The target is an IrrE N-terminal-like domain-containing protein from Veillonellaceae, and the sequence used here may be just one domain of it. The site takes in a short helix, the loop following it and the neighboring strands, and offers a mixture of charged, polar and hydrophobic side chains.

Target sequence: MKIYDIPASPYRLILHNHPPASSIKTLCQLMAHKIIGYIYDKENRKRVVNIVLSQDELIHSKNRLICTSIPPNHRPYILIGNIFFERLVTEKQECLFMIFHEVGHIVLNHYQKYAAITKDRKKLPPGTVIPPEREADAFAAQLLGTNLAIKALQELWDSRSHAVEPEMLHKKALKEIEARIQLLKKQ

Starting design, an 89-residue minibinder: TEELKMEIRILKRMLSITNKGIEKAKESDDAARPYREELRDLGDKYGVDLVGLDIHWLPTREEKLNAIRDFLLEEIADVEKELEEAENQ

In silico complex, binder last:
Amino acid sequence: MKIYDIPASPYRLILHNHPPASSIKTLCQLMAHKIIGYIYDKENRKRVVNIVLSQDELIHSKNRLICTSIPPNHRPYILIGNIFFERLVTEKQECLFMIFHEVGHIVLNHYQKYAAITKDRKKLPPGTVIPPEREADAFAAQLLGTNLAIKALQELWDSRSHAVEPEMLHKKALKEIEARIQLLKKQ
Amino acid sequence: TEELKMEIRILKRMLSITNKGIEKAKESDDAARPYREELRDLGDKYGVDLVGLDIHWLPTREEKLNAIRDFLLEEIADVEKELEEAENQ
Repeated sequence: MKIYDIPASPYRLILHNHPPASSIKTLCQLMAHKIIGYIYDKENRKRVVNIVLSQDELIHSKNRLICTSIPPNHRPYILIGNIFFERLVTEKQECLFMIFHEVGHIVLNHYQKYAAITKDRKKLPPGTVIPPEREADAFAAQLLGTNLAIKALQELWDSRSHAVEPEMLHKKALKEIEARIQLLKKQ
Repeated sequence: TEELKMEIRILKRMLSITNKGIEKAKESDDAARPYREELRDLGDKYGVDLVGLDIHWLPTREEKLNAIRDFLLEEIADVEKELEEAENQ
């Protein structure tokens, strides 16, 4: 079990058993859903969210490697796929930022607060960062440090810049990441 | 305009795949897997966010595909309305 204390924060990331990369791939293929870790709140002495490795086809999307799930009348959980899990166990900085970005949605209750905004999102200009996404980035940056958050977004930009996809989708995705970086620089 | 017509064609192609996947899911849950994989790949390619639907907690592929079908029908109706408005300018 590996424990990550976040300085100047009540939050602790706990990862259960770190198998080798080859073992991780085999494990993911054989298991439907597995709790591989969780976020603990030391001040409130409670588990905030479980991190779940999912075999669901859609979690293995190239455009979205992590998401939050909020079942009716259940605690939320963070879903990850095999690629994200491999990066997480090799300690890539973008993984910590993306996890705490999702924790931001949960802690700030975004799914309830911003429930109505989703339908109008596609009408926004390219490069627009909607309030829940801006707030989640700020939450993660406050916990991990702004410089680390910007570096993680730059790594995400670099990764996305090599994607093979339609030009308009590609430009829109890159403009969004660039806008997220600029918003963090201004805070 | 032309972009809206393209979006409608893509969404209708995804709806067709979804309907086929639903029929296959009635045979077995595993039989629907290739259709969900194709939907994932098309969503990634054309920027249709299926991951964000928060349907991953549903227990079967048939239930997940029914939710995707409902989403696609609503999206098609919305884009068709937007196209009609643009063509009537």

Every structure and binding outcome described here was computed, and none was measured.

At the start, the binder's second helix lay along the target's D56 to N63. The loop after it reached across target L58 toward C67, S69 and P72, while the third helix made salt bridges to target D56, E57 and K122.

## Round 1: L50E/E75I

The binder's L50, in the loop, rested against target L58, and its E75, in the third helix, formed a salt bridge with target K122. L50E/E75I was predicted to be very unfavorable for binding relative to the starting design.

The variant could not be placed on the target with confidence. It put a charge beside a leucine and took away a lysine's partner, and either could have been costly.

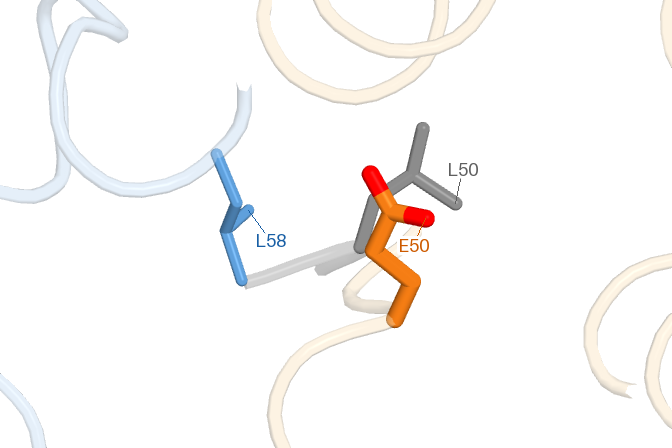
Binder L50E beside target L58, with the old side chain in gray, the new one in orange and the target's residues in blue. Here and below, any dashes link polar atoms that lie close in one sampled model; some don't hold up in repeat predictions, and the text doesn't count them.

## Round 2: R36F/L50D

R36, on the binder's second helix, paired with target D56 and E57 and leaned on E57 and L58. Binder L50 also touched that leucine. For R36F/L50D, the prediction was reduced binding.

Again there was no reliable pose. Phenylalanine cannot make salt bridges to the acidic pair, and aspartate is a poor neighbor for leucine, so both substitutions were suspect.

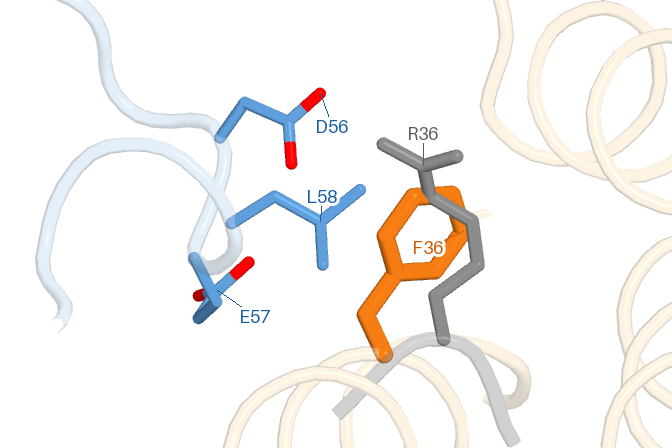
Binder R36F with target D56, E57 and L58.

## Round 3: V51K/D54F

In the binder's loop, V51 sat against target L58, R64 and C67, while D54 hydrogen-bonded to target S69 and the backbone of I70. Given V51K/D54F, predicted binding dropped sharply.

No convincing arrangement of the complex emerged. Lysine would bring a positive charge into a largely nonpolar spot beside an arginine, and phenylalanine has no side-chain group for those hydrogen bonds. Their effects could not be separated.

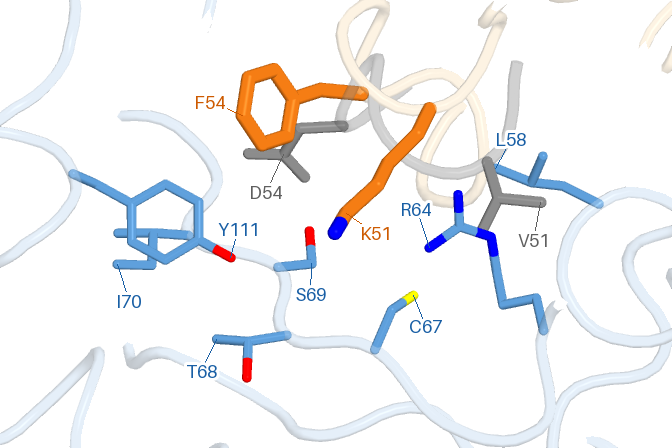
Binder V51K/D54F with target residues including L58, R64, C67, S69 and I70.

## Round 4: G52Q/V79Y

The binder's loop residue G52 only grazed target R64, and V79, in the third helix, was similarly marginal to target K122. In this binder, G52Q/V79Y did not appreciably alter predicted binding, and the starting design was retained.

Q52 made a hydrogen bond to target R121, and Y79 lay against target K122. Such contacts at the rim probably bring little, since exposed polar groups are already well served by water.

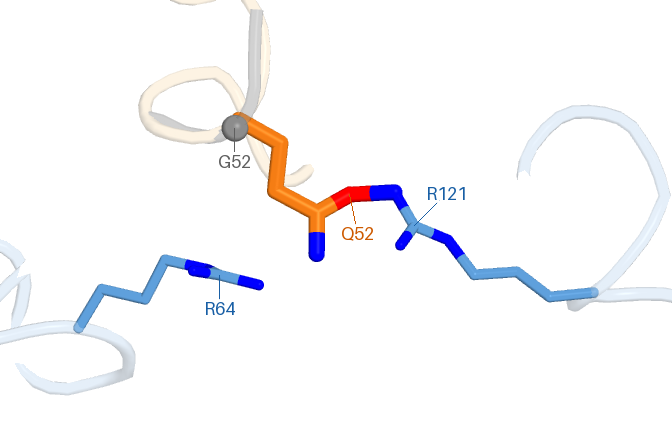
Binder G52Q with target R64 and R121.

## Round 5: R33V/E37H

R33 and E37, on the binder's second helix, both touched target E57, and R33 also formed a salt bridge with it. In the model, R33V/E37H appeared to leave the binder no better or worse at binding, and it was not kept.

V33 hardly reached the glutamate, but H37 stayed in contact and binder R61 now lay against it too. Binder L50 lost touch with target L58. The R33 salt bridge looked dispensable, perhaps because binder R36 and R61 served the same glutamate.

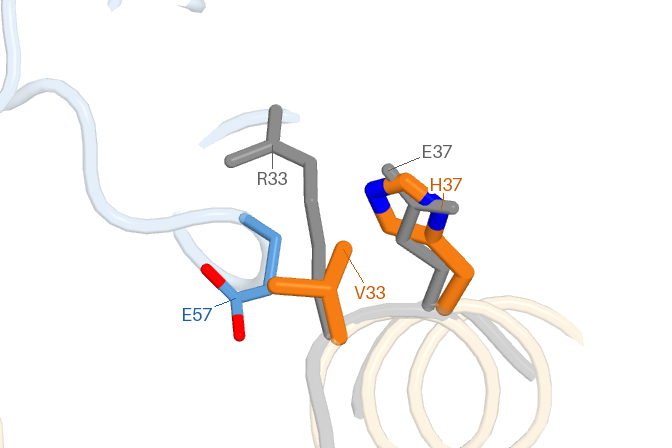
Binder R33V/E37H around target E57.

## Round 6: R36K/E82D

Binder R36 bridged target D56 and E57 and touched L58, whereas E82, in the third helix, had no consistent target contact. R36K/E82D was predicted to be strongly favorable for binding, and this became the best design so far.

K36 kept the same salt bridges and packing, and D82 stayed out of the interface. The contacts therefore did not explain the gain. Lysine evidently could serve the acidic pair, but neither substitution could be credited alone.

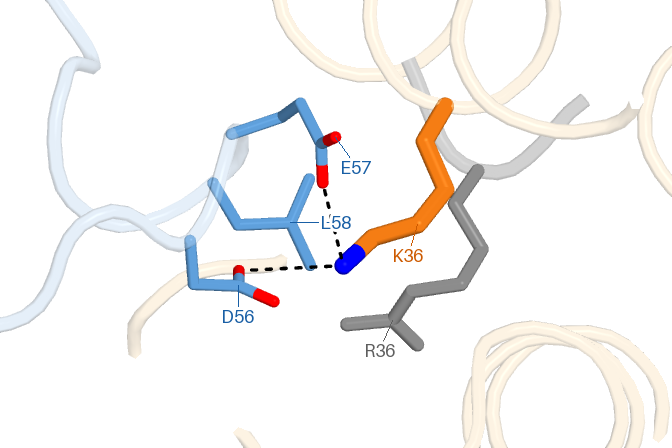
Binder R36K with target D56, E57 and L58.

## Round 7: E7Y/L58W

Neither E7, in the binder's first helix, nor the binder's own L58, in the loop, made a lasting contact with the target. The prediction for E7Y/L58W was a large loss of binding against the best design so far.

The pose became uncertain, although no direct contact had been removed. One possibility is that a bulky tryptophan disturbed the loop that carries so much of the interface.

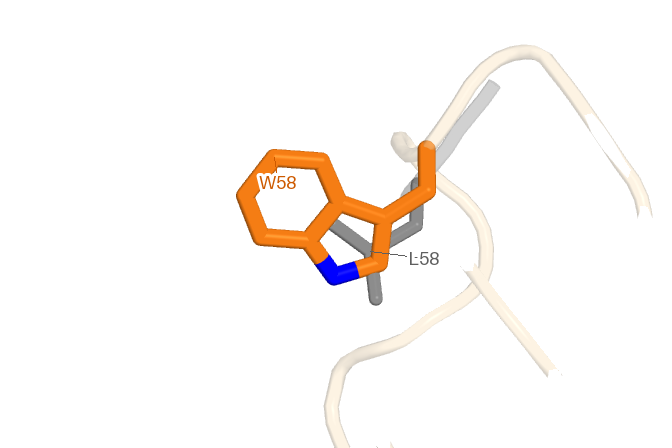
Binder L58W, with no target residue close enough to be drawn.

## Round 8: R40H/D54Y

R40, on the binder's second helix, lay across target L58 and S61, and binder D54 hydrogen-bonded to target S69 and the I70 backbone. With R40H/D54Y, computed binding fell steeply.

H40 touched target E57 and L58 but no longer S61. Y54 gave up both hydrogen bonds and rested on target P72, while binder H56 took over the bond to S69. The second helix also lost contacts, including the backbone hydrogen bond from binder D44 to target N63. An aromatic ring at position 54 had now featured in two large losses, suggesting that a small polar group fits better, though neither round isolated it.

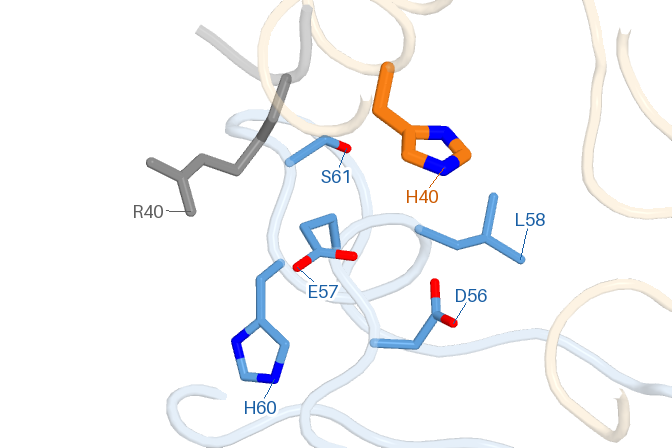
Binder R40H with target D56, E57, L58, H60 and S61.

## Round 9: D44Y/W57E

D44, late in the binder's second helix, hydrogen-bonded to target S61 and the K62 backbone, and its own backbone bonded to N63. The binder's W57, in the loop, covered target M31, P71 and P72. D44Y/W57E greatly reduced predicted binding.

The model found no trustworthy placement. Tyrosine is probably too large to reproduce the aspartate's close hydrogen bonds, and glutamate cannot replace an indole stacked against prolines. Either change might have sufficed.

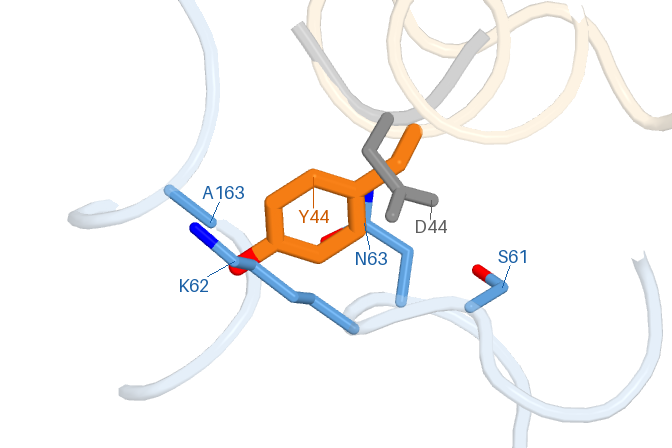
Binder D44Y, with the variant laid onto the earlier design's pose, near target S61, K62, N63 and A163.

## Round 10: E37K/D54N

Binder E37 touched target E57, and binder D54 held its hydrogen bonds to target S69 and I70. In the model, E37K/D54N left the binder about as good at binding as before, and it was not carried forward.

K37 still lay against the glutamate, without forming a salt bridge. N54 lost the bond to S69 but kept the one to the I70 backbone and nestled against that residue. Size and hydrogen-bonding ability seemed to matter more than charge at position 54.

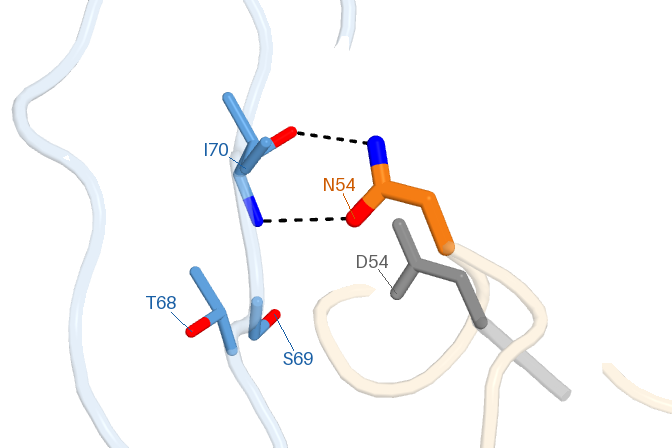
Binder D54N with target T68, S69 and I70.

## Round 11: D44Q/H56T

Binder D44 anchored the second helix to target S61, K62 and N63, and the binder's H56, in the loop, sat against target L58 and L79. D44Q/H56T was computed to be unfavorable for binding.

Q44 retained only the hydrogen bond to S61. T56 touched target D56, I59 and L79 but left L58, which binder I55 now contacted. Binder R40 gained contact with target E57, while binder D49 and V51 both lost target R64. The longer glutamine may have loosened the anchor, and threonine may have underfilled the hydrophobic patch.

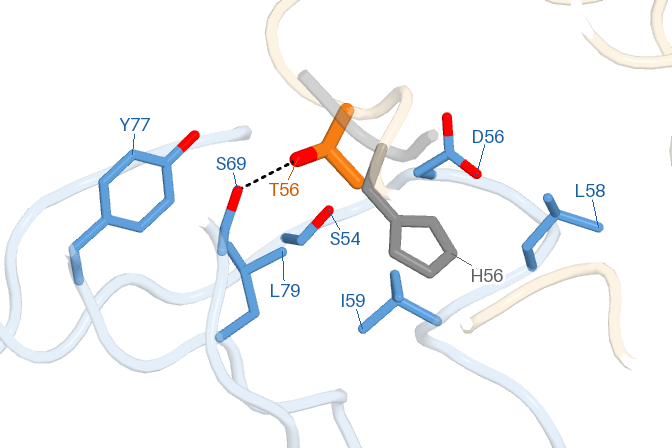
Binder H56T with target residues including D56, L58, I59 and L79.

## Round 12: E7Y/H56F

Binder E7 was away from the interface, and binder H56 touched target L58 and L79. For E7Y/H56F, the prediction was enhanced binding. It became the best design so far, with R36K/E82D still in place.

Y7 made no regular target contact. F56 kept the histidine's partners and extended to target D56, I59 and C67, while binder I55 settled against target L58. A nonpolar ring suits this mostly hydrophobic patch, making H56F the likelier cause, although it was not tested alone. Since Y7 was tolerated here, L58W also became the likelier source of the loss in round 7.

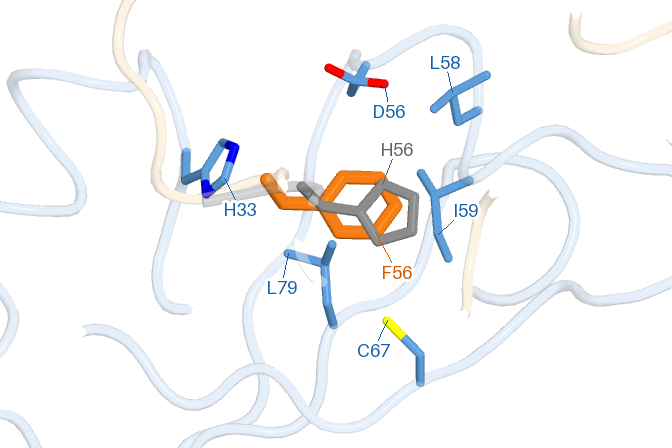
Binder H56F with target H33, D56, L58, I59, C67 and L79.

## Round 13: S28E/R61Y

S28, in the loop before the binder's second helix, had no stable target contact. The binder's R61, in the third helix, formed a salt bridge with target E57. Given S28E/R61Y, predicted binding dropped a long way.

The complex had no dependable pose. The pair removed a positive charge and added a negative one, which might be unwelcome against an acidic site, but a disturbance of the binder's own loop was also possible.

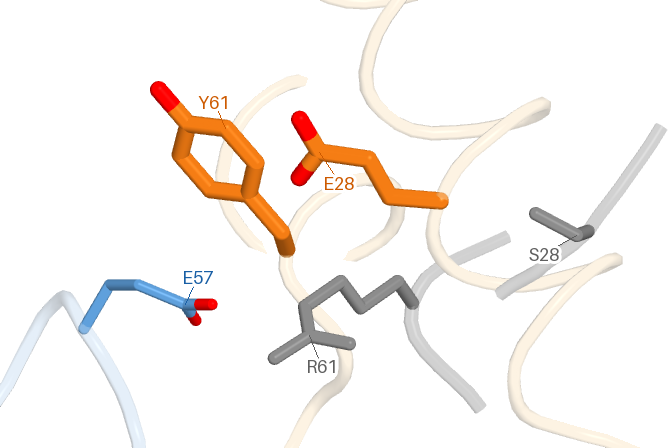
Binder S28E/R61Y, with the variant laid onto the earlier design's pose, and target E57.

## Round 14: E37I/R61Y

Binder E37 rested against target E57, the salt-bridge partner of binder R61. In this binder, E37I/R61Y left predicted binding essentially unchanged, and it was set aside.

I37 kept its contact, and Y61 both lay against the glutamate and hydrogen-bonded to it. Binder R40 gained a bond to that residue's backbone and binder E75 moved against target K122, while binder K36 lost its packing with E57. Tyrosine could thus stand in for the arginine here. Either S28E drove the previous round's loss, or removing the acidic E37 compensated for R61Y.

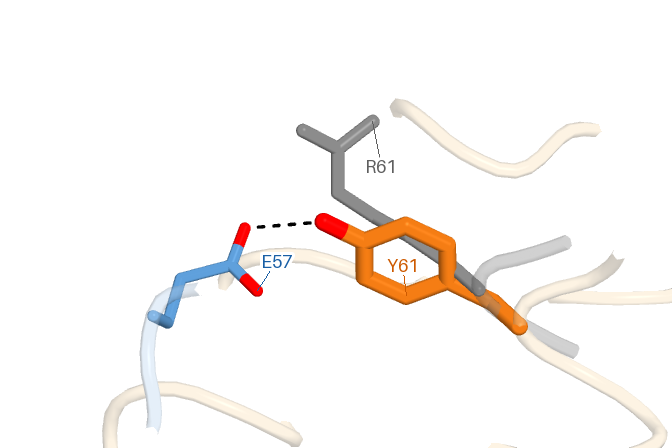
Binder R61Y with target E57.

## Round 15: E37K/I68S

Binder E37 touched target E57, and I68, in the binder's third helix, only brushed target L58. In the model, E37K/I68S appeared to make the binder much worse at binding.

No pose could be assigned with confidence. E37K had been tolerated in round 10, albeit in a different background, so suspicion fell on I68S. The isoleucine may support the binder's own core, which a small polar serine would do poorly.

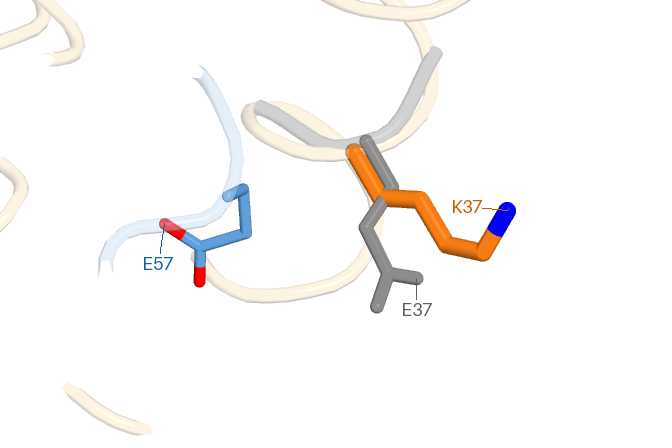
Binder E37K, with the variant laid onto the earlier design's pose, beside target E57.

## Round 16: K36T/G43H

Binder K36 made salt bridges with target D56 and E57 and touched L58. G43, further along the same helix, scarcely reached target N63. K36T/G43H was predicted to be highly unfavorable for binding.

T36 hydrogen-bonded to E57 and still touched L58, but both salt bridges were gone, and H43 found no lasting partner. Binder R40 picked up target H60, while the links from binder R33, D44 and D49 to target E57, N63 and R64, respectively, were weakened or lost. Together with round 2, this suggested that position 36 needs a long, positive side chain, though added bulk at 43 may have contributed.

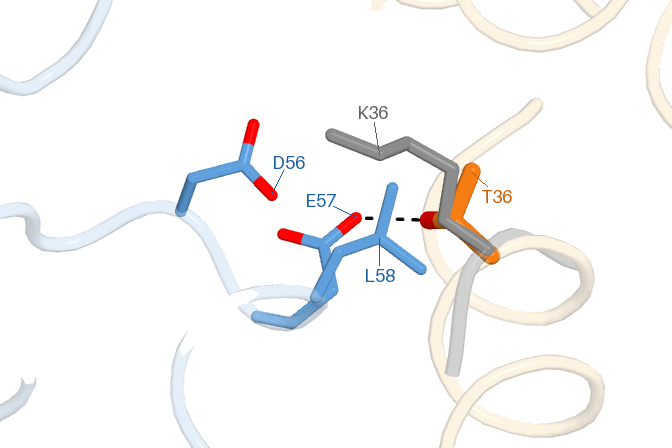
Binder K36T with target D56, E57 and L58.

## Round 17: F56V/P59S

In the binder's loop, F56 lay among target D56, L58, I59, C67 and L79, and P59 rested on target M31. The prediction for F56V/P59S was greatly reduced binding.

V56 reached only target D56 and L79, S59 left the interface, and binder D54 no longer packed against target S69. Valine, like threonine earlier, was probably too short for the patch. Losing the proline may also have made the loop more flexible.

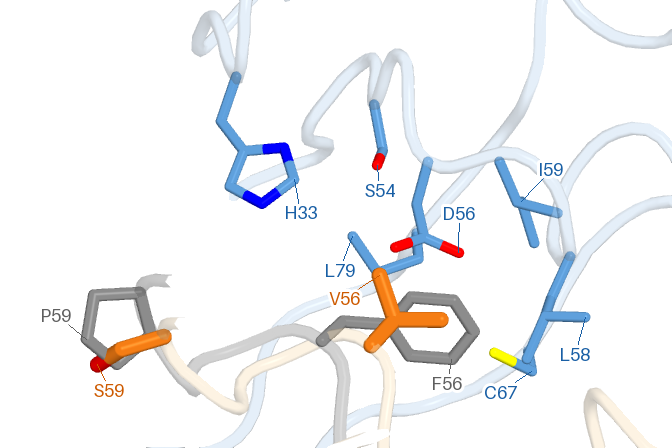
Binder F56V/P59S with target residues including D56, L58, I59, C67 and L79.

## The final design and what the target wants

The best design overall came from round 12 and carried E7Y/R36K/H56F/E82D. It was predicted to bind far better than the starting design, with a confidently modelled interface.

Final sequence: TEELKMYIRILKRMLSITNKGIEKAKESDDAARPYKEELRDLGDKYGVDLVGLDIFWLPTREEKLNAIRDFLLEEIADVEKDLEEAENQ

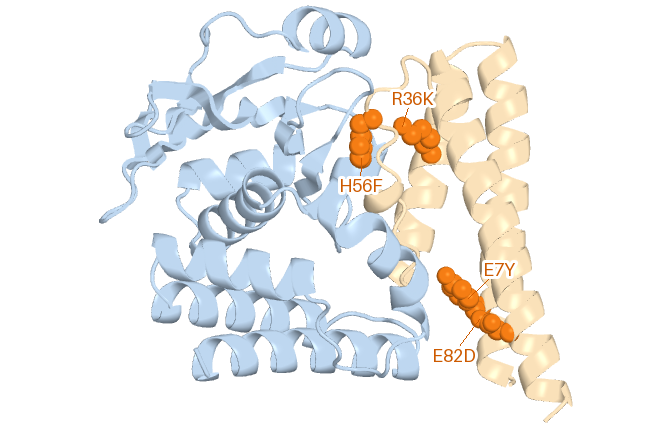
The whole final complex, with the target in pale blue, the binder in pale orange and the side chains that differ from the start as orange spheres.

Because substitutions always came in pairs, the preferences at single positions remain inferences. The predictions favor a long, positive side chain at binder position 36, lysine in the best design, facing target D56 and E57 with support from binder R61 and K64. They also favor phenylalanine at binder position 56, filling the patch formed by target L58, I59, C67 and L79. Around it, they favor keeping binder L50 and V51 nonpolar against target L58, and binder W57 against target P71 and P72.

For the polar anchors, the predictions favor aspartate at binder position 44, by target S61 to N63, and aspartate or asparagine at 54, by the target's I70 backbone. Binder positions 33, 37, 52 and 79 appear more forgiving, and extra contacts at the rim brought no predicted gain.

The changes to avoid, as far as the predictions go, are new charges at binder positions 50, 51 and 57, aromatic rings at 44 and 54, short side chains at 56 and loss of the positive charge at 36. They also favor leaving the binder's S28, L58, P59 and I68 alone, since these may hold the interface in shape while touching the target little or not at all.